Mutating a nanobody against the Sigma D regulator

The target is the Sigma D regulator from Oceanospirillales, or possibly one domain of it.

Target sequence: MLEKCNSAKERWGGVHKMIDGWLNERQQLIVQFCNLTASRPLDPDAAPLAEQLQGFCQVMMDYCSAGHFEIYEQLVAEAREFDDGGVEYASAVVPKLDALTGKCVDFNDRYDGSCTLEQLGKLPADLSLLGEILEERFQLEDQLIERLHTIHRETVTD

The binder is a 126-residue nanobody, starting as: QVQLQESGGGLVAAGGSLRLSCAASGNSISKYIVGWYRQAPGKERELVASIFRSGRLNYADSVKGRFTISRDNAKNTVYLAMASLKPEDTAVYYCAALGKTYYDRPPSDPETYDYWGQGTQVTVSS

The site is mostly helical. It includes acidic Glu25, Asp62 and Glu70, polar Gln28, Gln58 and Ser65, and hydrophobic Met61, Phe69 and Val105, with Asp112 in a loop. Numbering runs sequentially along each chain and follows no antibody scheme. All structures and binding effects here are computed, so experiments might show something different.

At the start, the binder's CDR1 and CDR2 loops face the target's acidic residues and glutamines, while CDR3 reaches the hydrophobic ones. Each round mutates the baseline, meaning the best design so far.

What does R53T do to predicted affinity for the target? It leaves it about unchanged, so the starting design remains the baseline. In CDR2, Arg53 rests against the target's Gln58 and forms a salt bridge with Asp62. Threonine keeps only the packing. Elsewhere, the binder's Lys100 pairs with the target's Asp112 and the binder's Thr101 hydrogen-bonds to Gln58, which may offset the lost bridge.

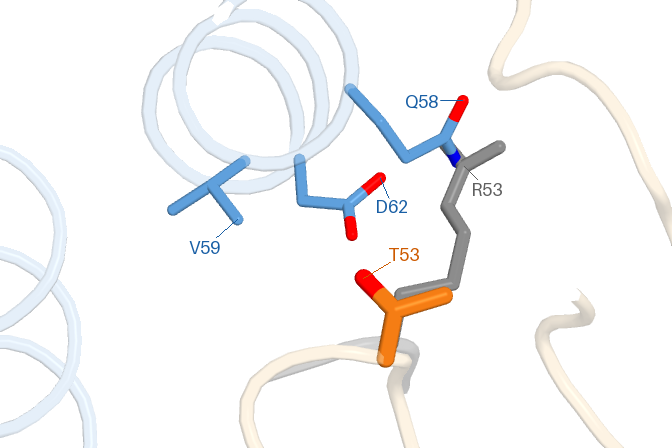
R53T beside Gln58, Val59 and Asp62, with the old side chain in gray, the new one in orange and target residues in blue. The close-ups each come from a single predicted structure, whose polar contacts are dashed; only those that persist from model to model count as bonds in the text.

How should a variant with S54G and Y102E rank against the baseline? Below it in predicted binding, so it is set aside. Ser54 in CDR2 packs against and hydrogen-bonds to the target's Glu25, and makes a backbone hydrogen bond with Gln28. Tyr102 in CDR3 only grazes the target's Ser65 and Phe69. The variant has no reliable modelled pose. Losing the serine hydroxyl or adding negative charge near an acidic site could each be responsible.

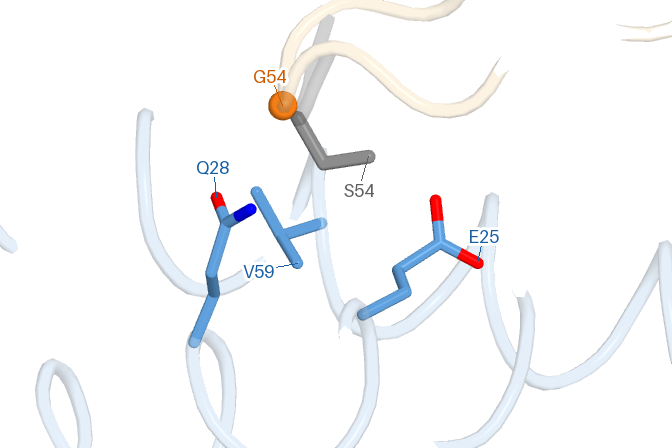
S54G near the target's Glu25, Gln28 and Val59, with the variant laid onto the earlier design's pose.

What verdict would you give I33R with T101V? Strongly unfavourable: predicted binding falls sharply, and the baseline stays. The binder's Ile33, in CDR1, lies against the target's Asp62, while its Thr101, in CDR3, hydrogen-bonds to Asp62 and packs against Met61. The variant cannot be placed with confidence. Valine lacks threonine's hydroxyl and arginine may fit poorly where isoleucine sits, but their effects cannot be separated here.

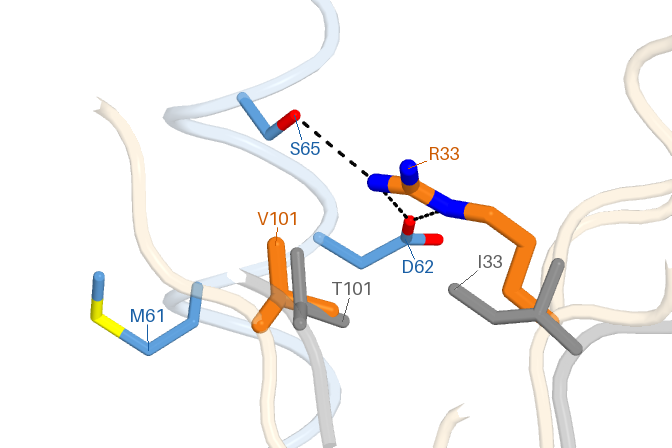
I33R and T101V with the target's Met61, Asp62 and Ser65.

Suppose G99Q were present. Would the nanobody become a poorer binder? No, it is predicted to be a far better one, and this becomes the baseline. Gly99 in CDR3 has no lasting contact with the target. Glutamine just reaches the target's Gln58, and the binder's Arg56 gains a hydrogen bond to the backbone of Asp62. These modest changes hardly explain so large a gain, and replacing a flexible glycine may also steady the loop.

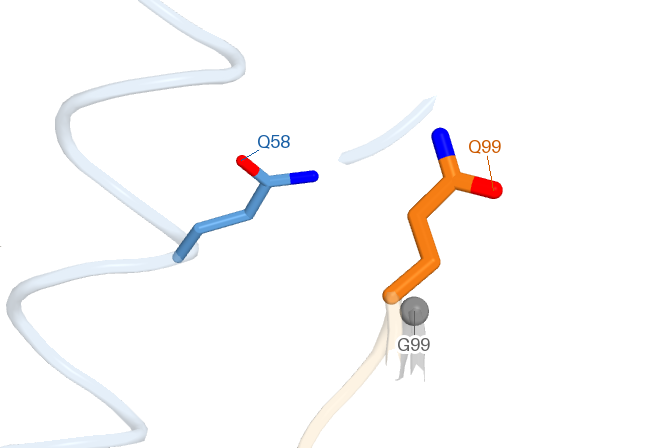
G99Q beside the target's Gln58.

Claim: adding Y102L and P107V makes a better binder than the baseline. Agree or disagree? Agree, predicted binding improves, and both CDR3 mutations are carried forward. Before, Tyr102 brushes the target's Phe69, and Pro107 brushes Ser65, Phe69 and Glu70. Afterwards each new side chain only skims Ser65, and the binder's Arg56 loses its bond to the Asp62 backbone. The contacts do not account for the gain, and neither mutation can be credited alone.

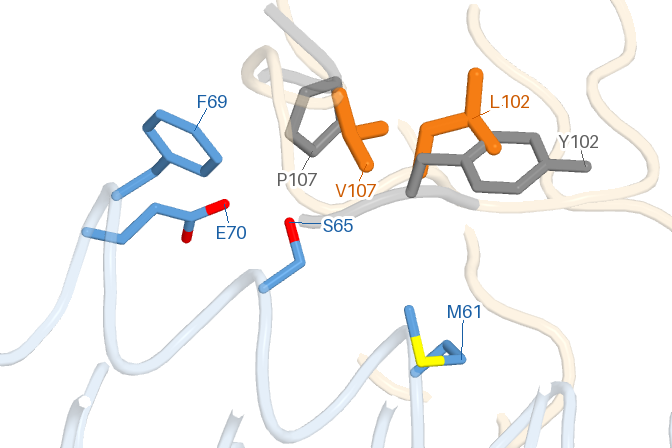
Y102L and P107V with the target's Met61, Ser65, Phe69 and Glu70.

What does Q99N do to predicted affinity? It lowers it greatly, so Gln99 stays. Asparagine has the same amide on a chain one carbon shorter, and it loses the light touch on the target's Gln58. The binder's Phe52 also stops packing against Asp62. This suggests that side-chain length matters at position 99, perhaps by helping to seat the neighbouring loops.

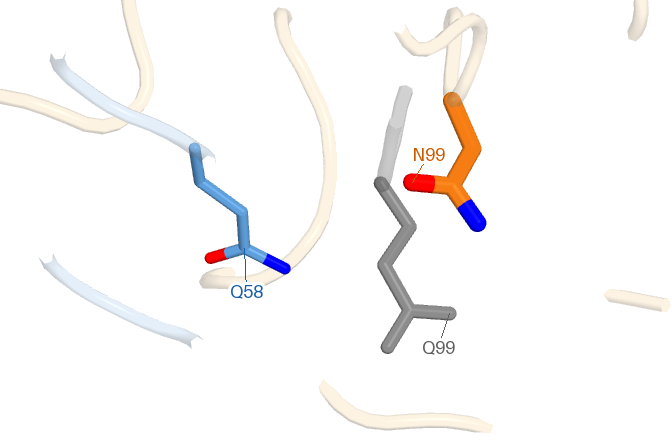
Q99N near the target's Gln58.

Where should a variant with I33R and N58E rank? Far below the baseline in predicted binding, and both are dropped. Arg33 might seem a natural partner for the target's Asp62, but it makes no steady contact, and the isoleucine's packing there is lost. In CDR2, the binder's Asn58 lightly touches the target's Glu70, so glutamate brings two negative charges close together. Lost packing and repulsion are both plausible causes.

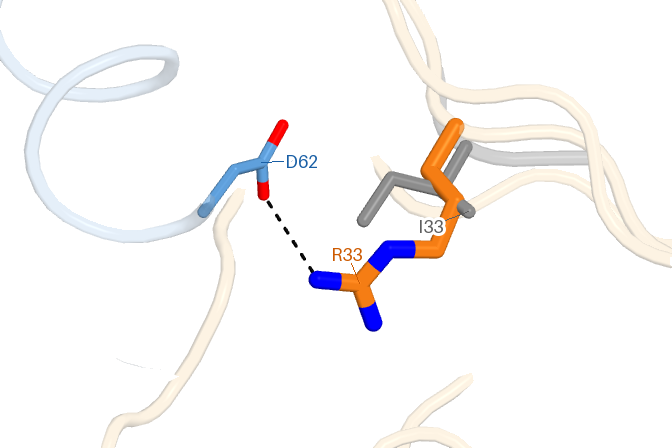
I33R near the target's Asp62.

What is your verdict on S54D? Strongly unfavourable, with a large fall in predicted binding, so the baseline holds. Serine's small hydroxyl can donate a hydrogen bond to the target's Glu25. Aspartate normally cannot, and it would set one carboxylate against another. No dependable pose emerges, so repulsion is an inference, but both substitutions tried here remove that hydroxyl and both variants fare worse.

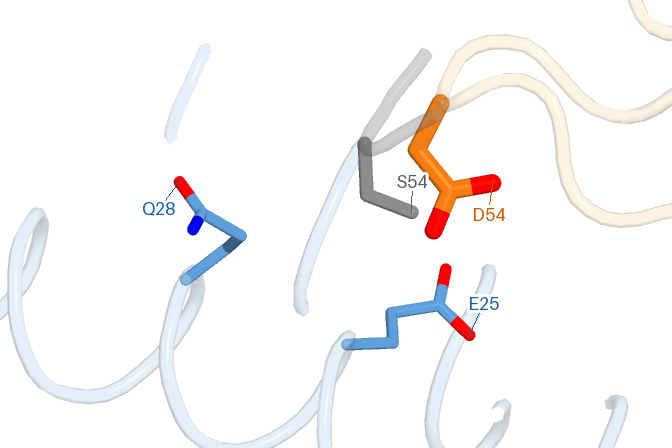
S54D with the target's Glu25 and Gln28.

Suppose F52Y and L102W were present. Would the binder be poorer? Yes, it is predicted to be, and neither is kept. In CDR2, Tyr52 preserves phenylalanine's packing against the target's Asp62 and adds a hydrogen bond to Glu70. Trp102 grazes Phe69 as well as the Ser65 that leucine touches. The contacts leave the loss unexplained, and show that an extra hydrogen bond is no guarantee of improvement.

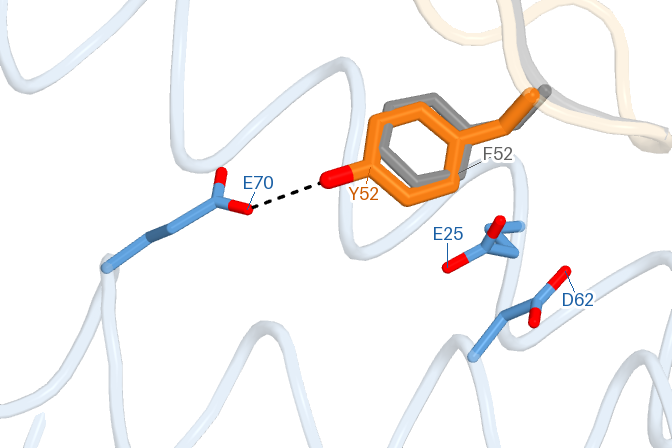
F52Y with the target's Glu25, Asp62 and Glu70.

Claim: Y103Q makes a better binder than the baseline. Agree or disagree? Disagree; the prediction is about equal, and the baseline is unchanged. Tyr103 in CDR3 packs against the target's Met61 and Val105. Glutamine instead packs against Met61 and Ser65 and hydrogen-bonds to their backbone, while the binder's Thr101 loses its packing on Met61. New polar contacts seem to balance lost hydrophobic ones, so the ring appears dispensable.

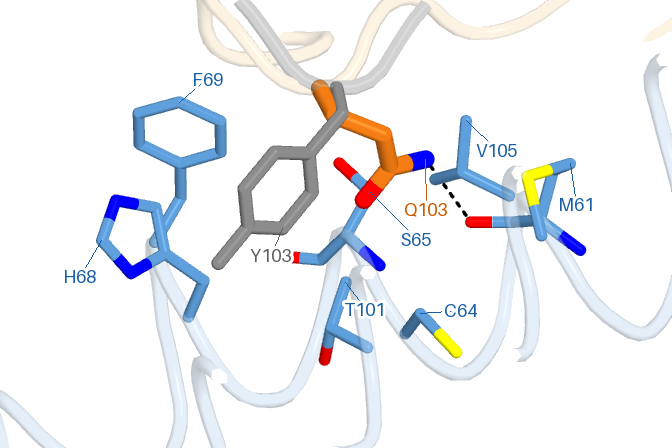
Y103Q among the target's Met61, Cys64, Ser65, His68, Phe69, Thr101 and Val105.

What does F52I do to predicted affinity? It lowers it steeply, so Phe52 stays. Phenylalanine lies against the target's Asp62, whereas isoleucine packs against Glu25, and the binder's Ile33 loses its Asp62 contact too. Being hydrophobic is apparently not enough here. A shorter side chain that branches near the backbone may be the wrong shape to cover Asp62.

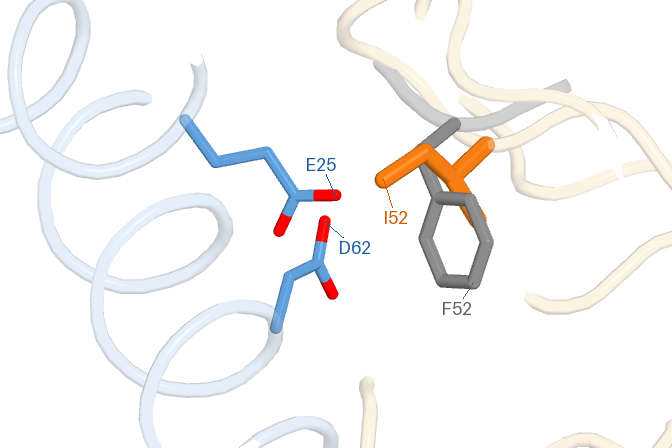
F52I with the target's Glu25 and Asp62.

How should a variant with Q99G and D104Y rank? Far below the baseline in predicted binding, so it is discarded. In the baseline, Gln99 just touches the target's Gln58, and Asp104, also in CDR3, just touches Phe69. The variant has no trustworthy pose. Restoring glycine undoes an earlier large gain and probably contributes, which leaves the effect of Tyr104 unknown.

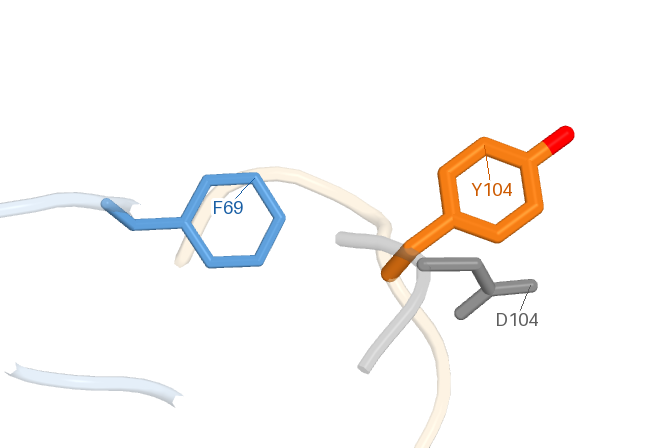
D104Y near the target's Phe69, with the variant laid onto the earlier design's pose.

What verdict would you give R105W? Unfavourable: predicted binding goes down, and Arg105 is retained. At this CDR3 position, both arginine and tryptophan only skim the target's Ser65 and Phe69, so the new ring earns no real packing. The contacts do not explain the drop, though losing a positive charge near an acidic surface might.

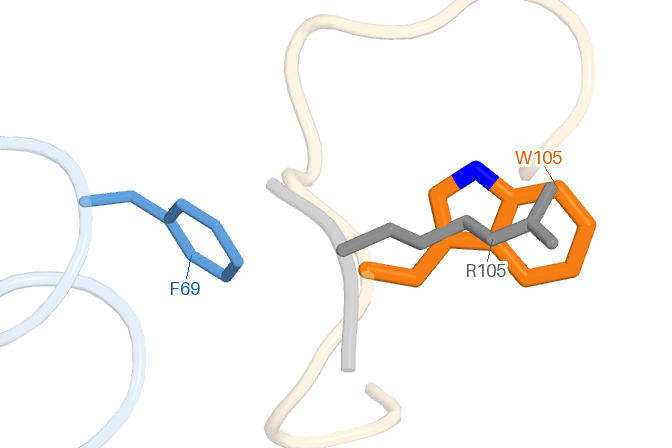
R105W beside the target's Phe69.

Suppose Y103M were present. Would the binder be poorer? No, it is predicted to be better, and it becomes the baseline. Where tyrosine packs against the target's Met61 and Val105, methionine keeps Met61, gives up Val105 and settles against the target's Cys64, Ser65, His68 and Thr101. A flexible, nonpolar chain probably fits this patch more closely than either a rigid ring or glutamine's polar tip.

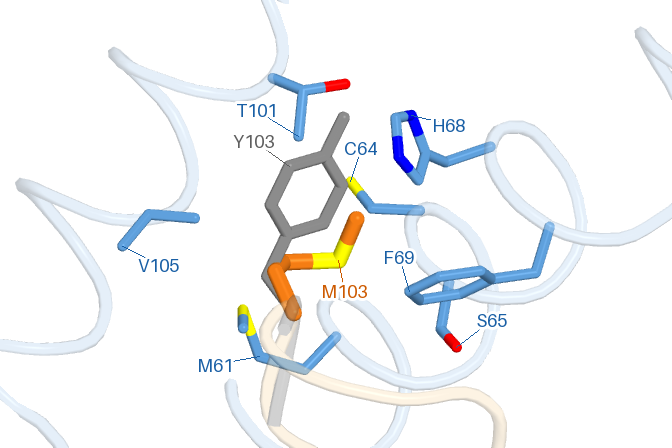
Y103M among the target's Met61, Cys64, Ser65, His68, Phe69, Thr101 and Val105.

Claim: F52M makes a better binder than the baseline. Agree or disagree? Disagree; predicted binding is about level, and Phe52 remains. Methionine packs against the target's Asp62 as phenylalanine does. Taken with the isoleucine result, this suggests the position needs enough reach to cover Asp62 but does not need a ring.

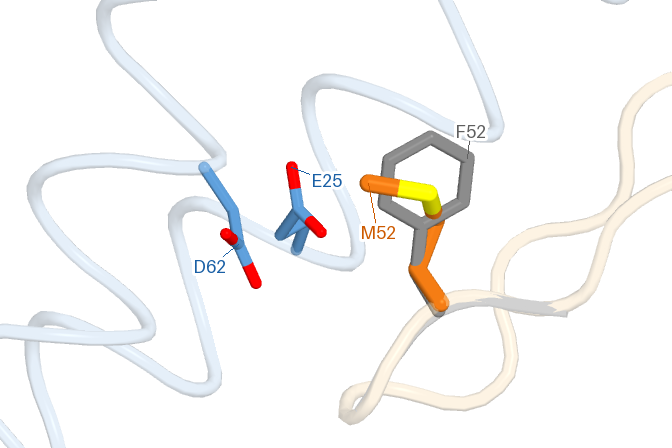
F52M with the target's Glu25 and Asp62.

What does Q99E do to predicted affinity? It leaves it much the same, so the baseline keeps Gln99. Glutamine's light contact with the target's Gln58 gives way to a backbone hydrogen bond with that residue. Glutamate matches glutamine in length, while glycine and asparagine are shorter and fare much worse. Length therefore seems to count for more than charge here.

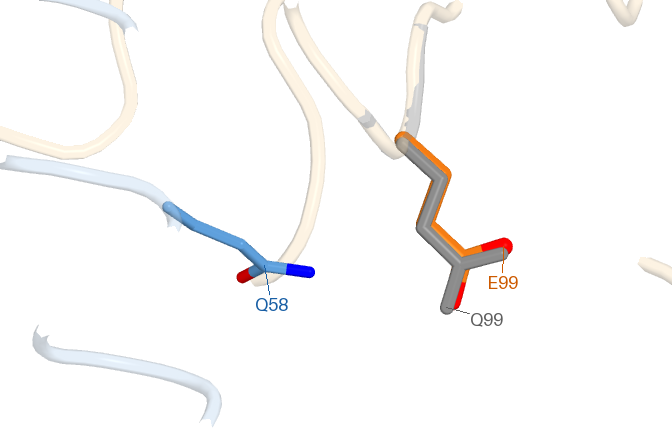
Q99E beside the target's Gln58.

The best design carries G99Q, Y102L, Y103M and P107V, all in CDR3. It is predicted to bind far better than the start, with a confidently modelled interface.

Final sequence: QVQLQESGGGLVAAGGSLRLSCAASGNSISKYIVGWYRQAPGKERELVASIFRSGRLNYADSVKGRFTISRDNAKNTVYLAMASLKPEDTAVYYCAALQKTLMDRPVSDPETYDYWGQGTQVTVSS

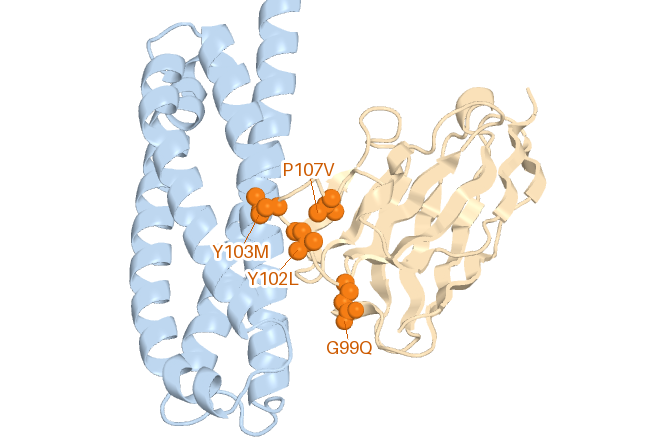
The whole final complex, with the target in pale blue, the binder in pale orange and side chains that differ from the start as orange spheres.

Against this target, the predictions favor a binder that surrounds Asp62 with nonpolar packing from Ile33 and Phe52 (or Met52) and a hydrogen bond from its own Thr101. Arg53 adds a salt bridge there, though threonine does about as well. The target's Glu25 is served by a small hydroxyl at position 54 and a positive Arg56. The binder's Lys100 pairs with the target's Asp112, and its Pro106 rests against Phe69.

In CDR3, the predictions favor a side chain of glutamine's length at 99, a flexible hydrophobic methionine at 103 against the target's Met61 to His68 stretch, and Leu102 with Val107 as a pair. They disfavor glycine or asparagine at 99, isoleucine at 52, tryptophan at 105 and aspartate at 54, next to the target's Glu25. Arginine at 33 and glutamate at 58, facing the target's Glu70, also look best avoided, although each appears only alongside another mutation.